The target is the iron-sulfur cluster assembly accessory protein from Clostridia.

Target sequence: MEFTFDEKAKNALNELIENSSEEYVRIKVFYGCGRPAYDLYPDFKSDEDEEVIISGIKFVVNKKDVRACNKLEIKYDKEVFNKGFYIRDLD

Starting minibinder sequence: PSESQFSAAELRFARYQFGGDLDRFADWKPQKAIHDEQNRRRRLRRFLRRLLAAGFPEAAALLAQLDN

A model of the two together, with the target as the first chain:
């Protein structure tokens, strides 16, 4: 799993975790027609998860979803819905 | 769906994450809402189990309500 993010997104992710009681950023995958859709939020890790650490940020993804999370770009814009985060699949 | 059904922040999100495909965005929103509620219950259950383990037996009744 390869996640990329610029400095603005990195700062936003660090703040998201600092303002939370959880230590992981979860990548949630939604399946439907066409390409998967994504969300992210603070969460805890369980035995069903795969962990990666990128630039000091801990991410968790359910093991069933790892193939949908091969190459993701995490972006931040404070004027965007969903707390400013959006995710693009680069794969 | 038409653009008039969404806020400006939602239209920016749809443009950025879904390439402007409002049908995909409109389909994703209710799935996210269902998932967010399920996740809230999952996190509350974990919190109550930790309270129970920490010696707060009152958490057992709340856990039983949540599991119904």
């Amino acid at each position: 799993m390869e996640f990329t993010f610029d400095e603005k997104a990195k700062n936003a992710l660090n703040e998201l975790i600092e303002n939370s009681s959880e230590e992981y950023v979860r990548i949630k995958v939604f399946y439907g027609c066409g390409r998967p859709a994504y969300d992210l939020y603070p969460d805890f890790k369980s035995d069903e998860d795969e962990e990666v650490i990128i630039s000091g940020i801990k991410f968790v993804v359910n093991k069933k979803d790892v193939r949908a999370c091969n190459k993701l770009e995490i972006k931040y814009d404070k004027e965007v819905f969903n707390k400013g985060f959006y995710i693009r699949d680069l794969d | 769906p038409s653009e008039s059904q969404f806020s400006a922040a939602e239209l920016r999100f749809a443009r950025y994450q879904f390439g402007g495909d409002l049908d995909r965005f409109a389909d994703w929103k209710p799935q996210k809402a269902i998932h967010d509620e399920q996740n809230r219950r999952r996190r509350l259950r974990r919190f109550l189990r930790r309270l129970l383990a920490a010696g707060f037996p009152e958490a057992a009744a709340l856990l039983a309500q949540l599991d119904n």

Every structure and outcome here comes from computational prediction rather than measurement.

## Step 1: N39V

One would expect the N39V variant to bind the target more tightly than the starting design. Binder position 39, on helix 2, rests against the target's Y41 both before and after the edit. Valine offers that ring a nonpolar surface, which probably suits it better than a polar amide that is costly to take out of water. Although helix 1 loses some contact with the target, N39V is kept, and this variant becomes the template for further edits.

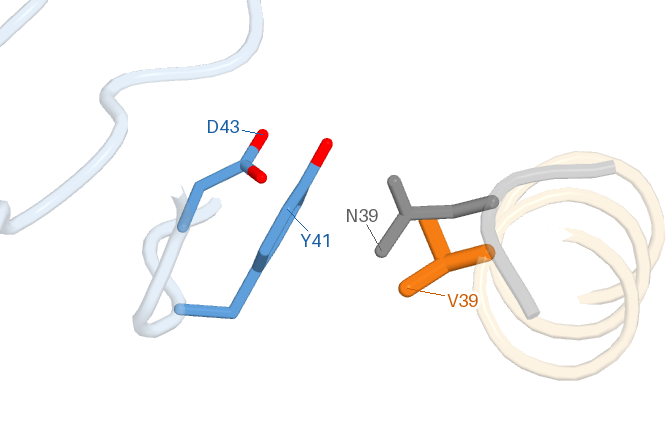
N39V beside target Y41 and D43, with the old side chain in gray, the new one in orange and target residues in blue. Only one of the repeated predictions is pictured each time, with dashes for its possible hydrogen bonds; the text follows the consensus of the predictions, so the two can differ.

## Step 2: F13L + H35F

F13L + H35F makes predicted binding weaker. On helix 1, the binder's F13 lies against target F81, N82 and Y86, and leucine trades the N82 contact for V80. On helix 2, phenylalanine at 35 still touches target K28, F30 and Y41, but cannot make histidine's hydrogen bond to Y41. That missing bond is a plausible cost, though either edit could be responsible. Neither is kept.

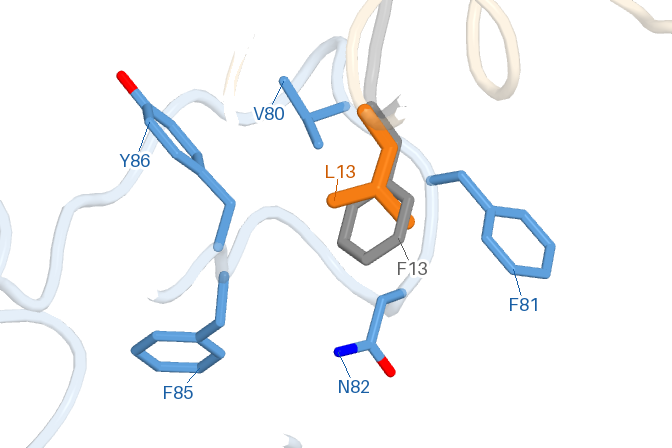
F13L among target V80, F81, N82, F85 and Y86.

## Step 3: Y16F

Compared with the template, the binder carrying Y16F shows a loss of predicted affinity. This helix 1 edit removes only a hydroxyl, and the ring still sits against target V80 and Y86. Nearby, binder A9 loses its backbone hydrogen bond with target F81, and binder R12 loses touch with V80. The hydroxyl may help seat the helix indirectly. Tyrosine stays.

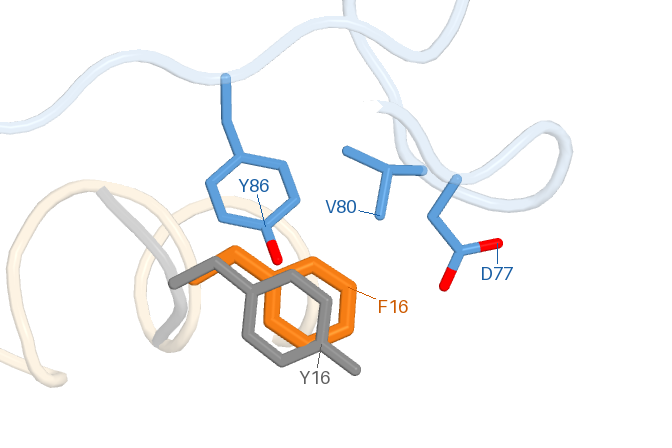
Y16F with target D77, V80 and Y86.

## Step 4: R46K

R46K is predicted to disfavor complex formation. Arginine at this helix 2 position forms a salt bridge with target E22 and leans on target F44. Lysine keeps the bridge but not the F44 contact, and binder R43 loses its own bridge to E22. Charge alone seems insufficient, perhaps because arginine's broad, flat tip fits better against the ring. The edit is dropped.

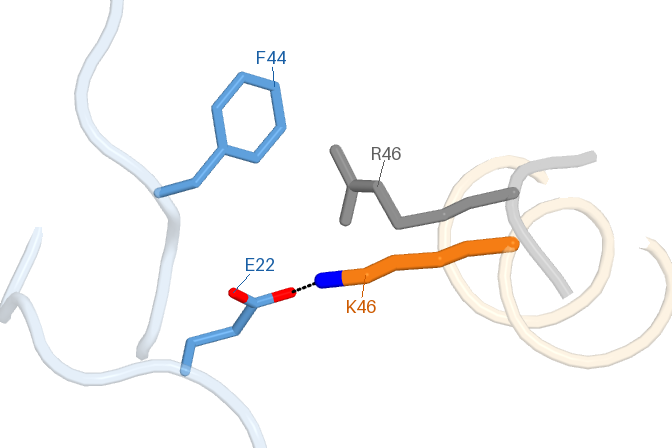
R46K with target E22 and F44.

## Step 5: F13Q

The F13Q variant is expected to bind more tightly than the template. Phenylalanine could only pack against this part of the target. Glutamine nestles against target V80, F81 and N82 and also hydrogen bonds to the backbone of F81, N82 and F85. Despite its aromatic surroundings, the site apparently rewards an amide that can satisfy exposed backbone groups.

Elsewhere, binder W28 gains a hydrogen bond to the backbone of target Y38, while binder Q17 loses its hold on target I87. F13Q joins the template.

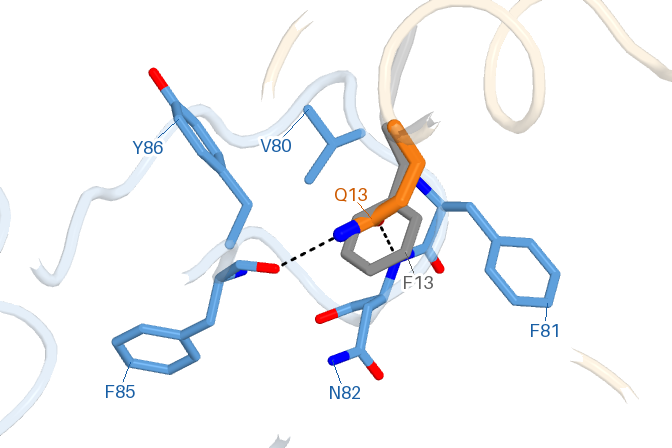
F13Q among target V80, F81, N82, F85 and Y86.

## Step 6: R24Y + Q31V

R24Y + Q31V makes modelled binding far weaker. In the template, both helix 2 residues hydrogen bond to the target's backbone, R24 at P36 and Q31 at Y31, and Q31 also touches target F30. The variant cannot be placed reliably on the target, so its contacts are unknown. Losing those bonds or accommodating a bulky ring could contribute, but the effects cannot be separated. Both edits are discarded.

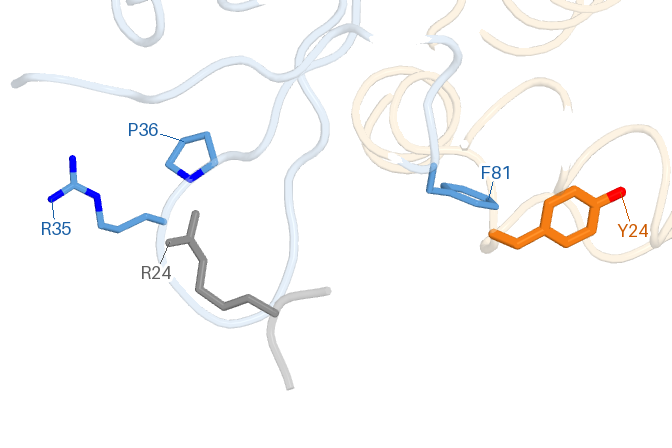
R24Y, with the variant laid onto the template's pose, near target R35, P36 and F81.

## Step 7: D27V + H35N

Relative to the template, the binder with D27V + H35N shows a gain in computed affinity. Both sites are on helix 2. Position 27 touches target C33 before and after, and valine may be a better neighbor than a carboxylate for that fairly nonpolar side chain. Asparagine at 35 preserves histidine's contacts with target K28, F30 and Y41, including the Y41 hydrogen bond that phenylalanine lacked. Binder Q17 also regains contact with target I87. Neither edit can be credited alone, and both are carried forward.

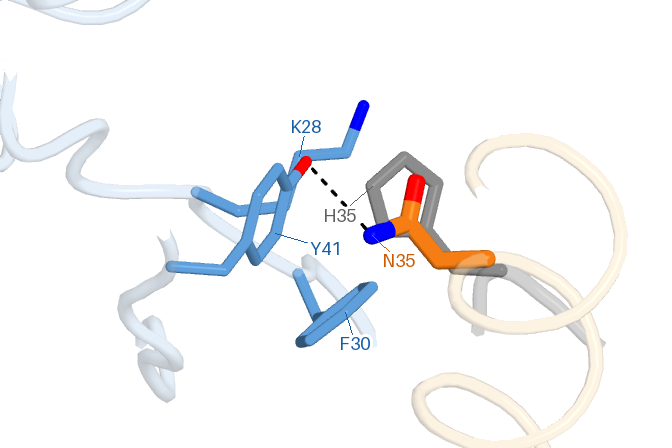
H35N with target K28, F30 and Y41.

## Step 8: Q17R

Q17R likely disfavors complex formation, according to the prediction. From helix 1, glutamine hydrogen bonds to the backbone of target Y38 and touches Y86 and I87. The longer arginine bonds to the backbone of target F85 instead, keeping only Y86 of the old partners. Binder A9 and E10 also lose contact with target F81, suggesting that the helix shifts to make room. The template keeps glutamine.

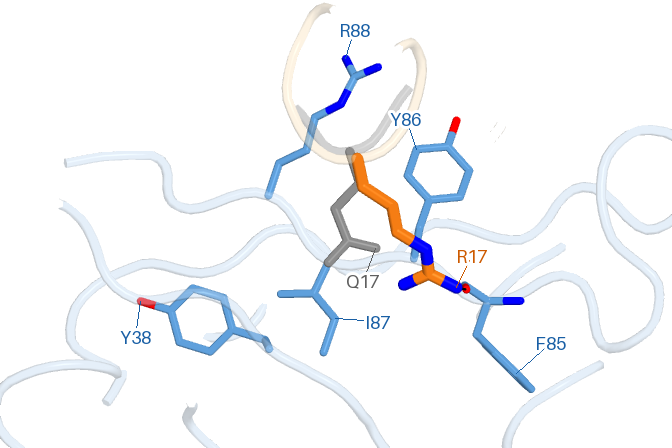
Q17R among target Y38, F85, Y86, I87 and R88.

## Step 9: R43K

One would expect the R43K variant to bind about as tightly as the template. Lysine reproduces arginine's contacts from helix 2: packing and a salt bridge with target E22, and a hydrogen bond to the backbone of target P42. Binder R46 loses its bridge to E22 with no evident net cost. Position 43 thus accepts a swap that position 46 did not, but the edit is not adopted.

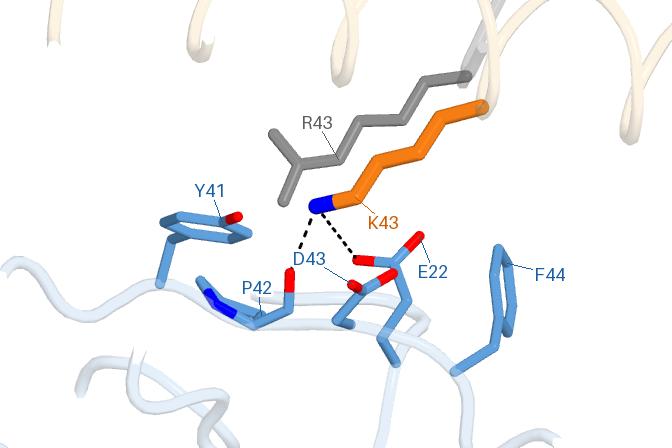
R43K with target E22, Y41, P42, D43 and F44.

## Step 10: R12N

R12N makes no real difference to predicted binding. On helix 1, arginine forms a salt bridge with target E79 and touches V80. Asparagine keeps the V80 contact and hydrogen bonds to the E79 backbone instead. Either the new bond compensates or the salt bridge was worth little, as is common at a protein's surface. The template retains R12.

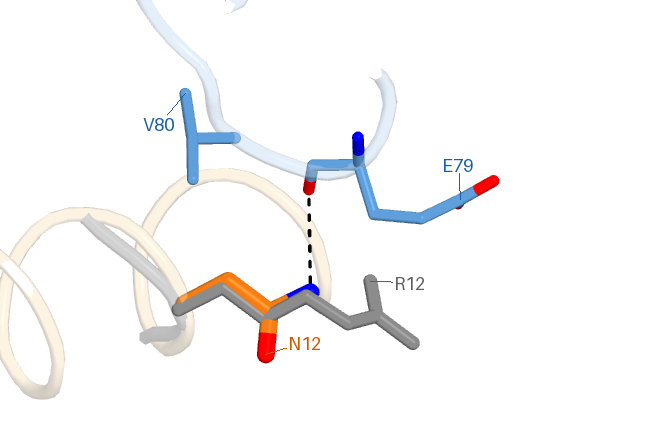
R12N beside target E79 and V80.

## Step 11: E10D + Q17R

Against the template, the binder carrying E10D + Q17R shows a large loss of predicted affinity. Glutamate at 10, on helix 1, reaches target F81, whereas the shorter aspartate makes no lasting contact. Arginine at 17 again bonds to the backbone of target F85 in place of Y38. Binder A9 lets go of F81, and binder R12 loses its bridge to target E79. The pair fares worse than Q17R alone, suggesting that E10D adds harm, at least in this combination. Neither is kept.

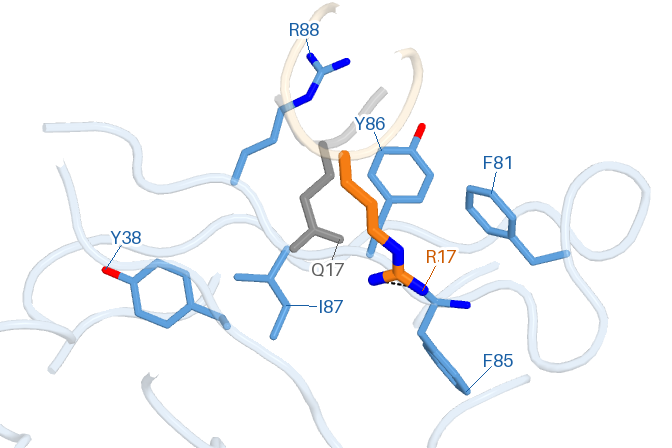
Q17R with target Y38, F81, F85, Y86, I87 and R88.

## Step 12: K32W

K32W is predicted to work against complex formation. The lysine on helix 2 lies among target F30, D39, F81 and N82, with a salt bridge to D39 and a hydrogen bond to N82. Tryptophan hydrogen bonds to both, but gives up the charge pairing and the F30 contact. Binder A9 and Q13 also lose their bonds to the F81 backbone. A slim, positive side chain probably suits this enclosed acidic spot better, and K32 stays.

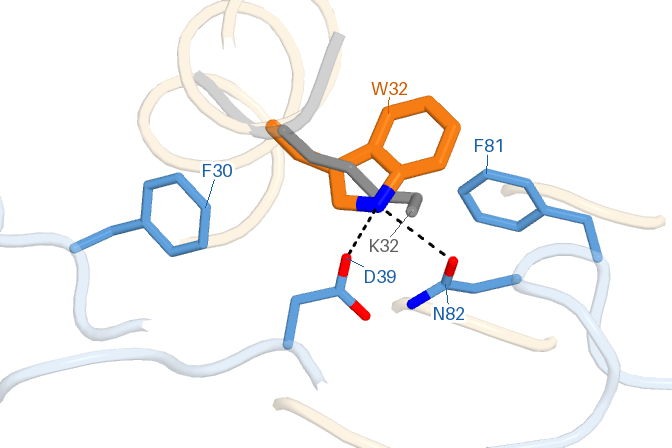
K32W among target F30, D39, F81 and N82.

## Step 13: A9V

The A9V variant is expected to bind about as tightly as the template. Either residue on helix 1 touches target F81 and forms a backbone-to-backbone hydrogen bond with it. That bond needs no particular side chain, and valine's extra carbons find no new partner, which may explain the tie. Alanine remains.

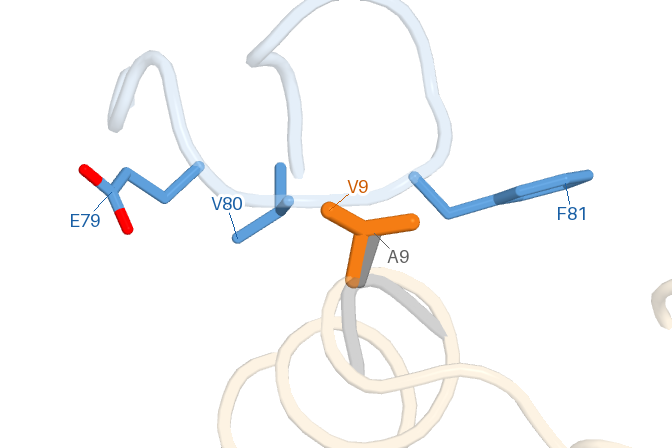
A9V beside target E79, V80 and F81.

## Step 14: A9L + F18I

A9L + F18I makes computed binding far weaker. In the template, these helix 1 residues meet separate parts of the target, A9 at F81 and F18 at A37. The variant has no dependable bound arrangement, so new contacts cannot explain the result. Leucine may be too long where valine fitted, or isoleucine may be a poor substitute for the ring. Both edits are dropped.

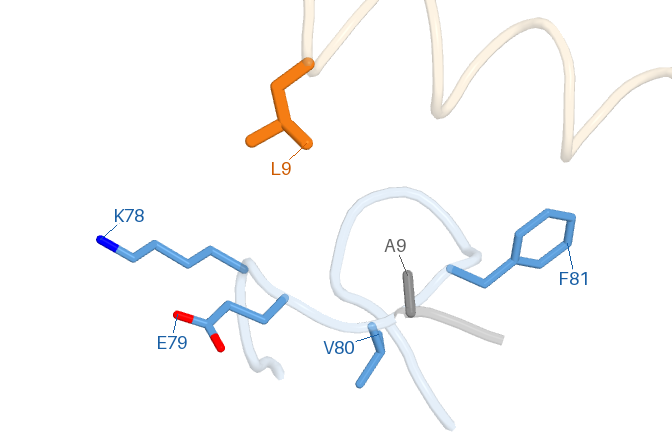
A9L, with the variant laid onto the template's pose, near target K78, E79, V80 and F81.

## Step 15: D23N

In comparison to the template, the binder with D23N shows essentially no change in predicted affinity. This helix 2 aspartate only grazes target C33, and asparagine has no consistent contact. Its charge seems to matter little at the fringe of the interface, and the template is unchanged.

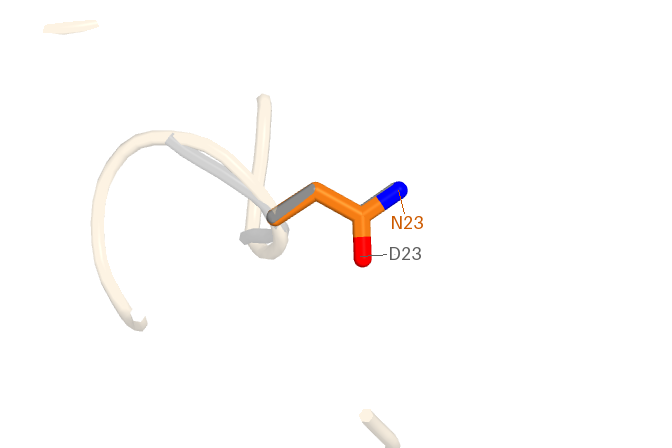
D23N, with no target residue close enough to be drawn.

## Step 16: R24Q

R24Q likely leaves complex formation unaffected, by the prediction. Arginine on helix 2 hydrogen bonds to the backbone of target P36, but also sits near the positive charge of target R35. Glutamine makes no persistent contact, so the lost bond and the relieved repulsion may cancel. This also suggests that losing arginine's bond does not by itself explain step 6. R24 stays.

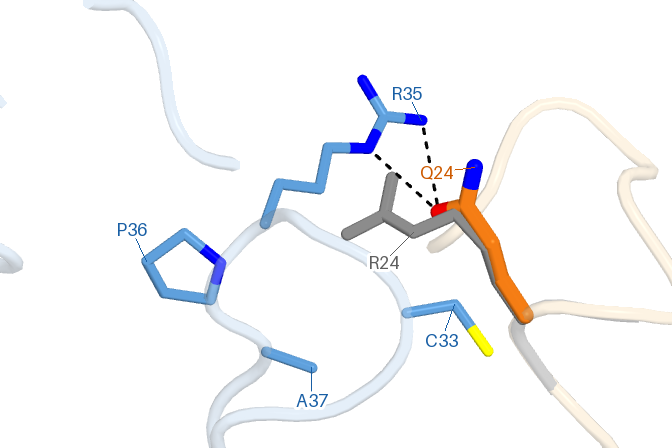
R24Q near target C33, R35, P36 and A37.

## Step 17: Q31F

One would expect the Q31F variant to bind more weakly than the template. Both side chains reach from helix 2 to target F30, but only glutamine hydrogen bonds to the backbone of target Y31. Binder K32 also loses its contact with F30, and binder R12 its bridge to target E79. Pairing two aromatic rings apparently does not repay those losses, and the edit is not kept.

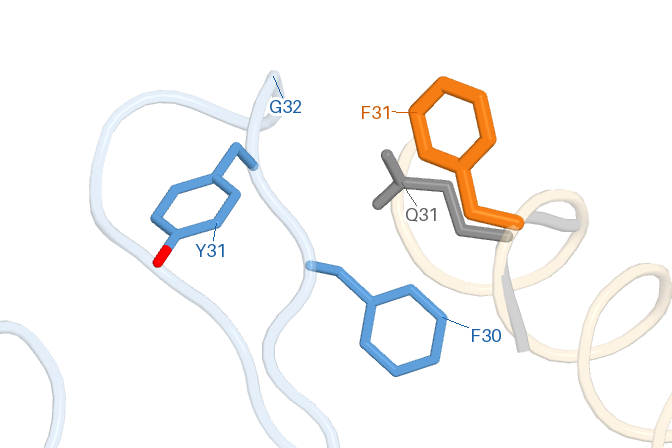
Q31F with target F30, Y31 and G32.

## The final design

The best design is the template from step 7, carrying F13Q + D27V + H35N + N39V. It is predicted to bind far better than the starting design, and its interface is modelled with confidence.

Final sequence: PSESQFSAAELRQARYQFGGDLDRFAVWKPQKAINDEQVRRRRLRRFLRRLLAAGFPEAAALLAQLDN

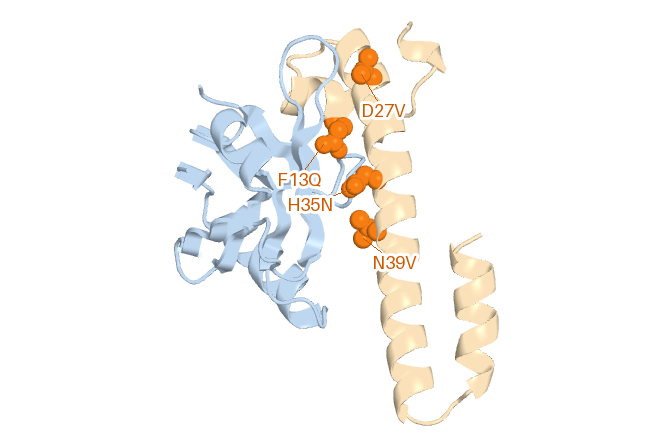
The final complex, with the target in pale blue, the binder in pale orange and side chains that differ from the start as orange spheres.

## What this target wants

On helix 1, the predictions favor hydrogen bonds to the target's backbone, backed by packing around target V80, F81 and Y86. Glutamine at binder position 13 bonds to target F81, N82 and F85, and glutamine at 17 to target Y38. Around them, the favored binder has alanine or valine at 9, glutamate at 10, tyrosine at 16 and phenylalanine at 18, though 10 and 18 were changed only in pairs.

On helix 2, they favor glutamine at 31 for the target's Y31 backbone, lysine at 32 for its D39, and a compact nonpolar valine at 39 for its Y41. Valine at 27 and a hydrogen-bonding asparagine at 35 are favored together. Target E22 is met by arginine or lysine at binder position 43 and by arginine at 46. Binder W28 makes broad contact but was never varied, while positions 12, 23 and 24 each accept a neutral amide.

The predictions argue against replacing the binder's polar side chains at 31 and 32 with aromatic rings, putting arginine at 17, removing the hydroxyl at 16, or using lysine at 46. Although this target surface is rich in aromatic residues, it often favors a side chain that can both pack and hydrogen bond over one that is simply larger or greasier.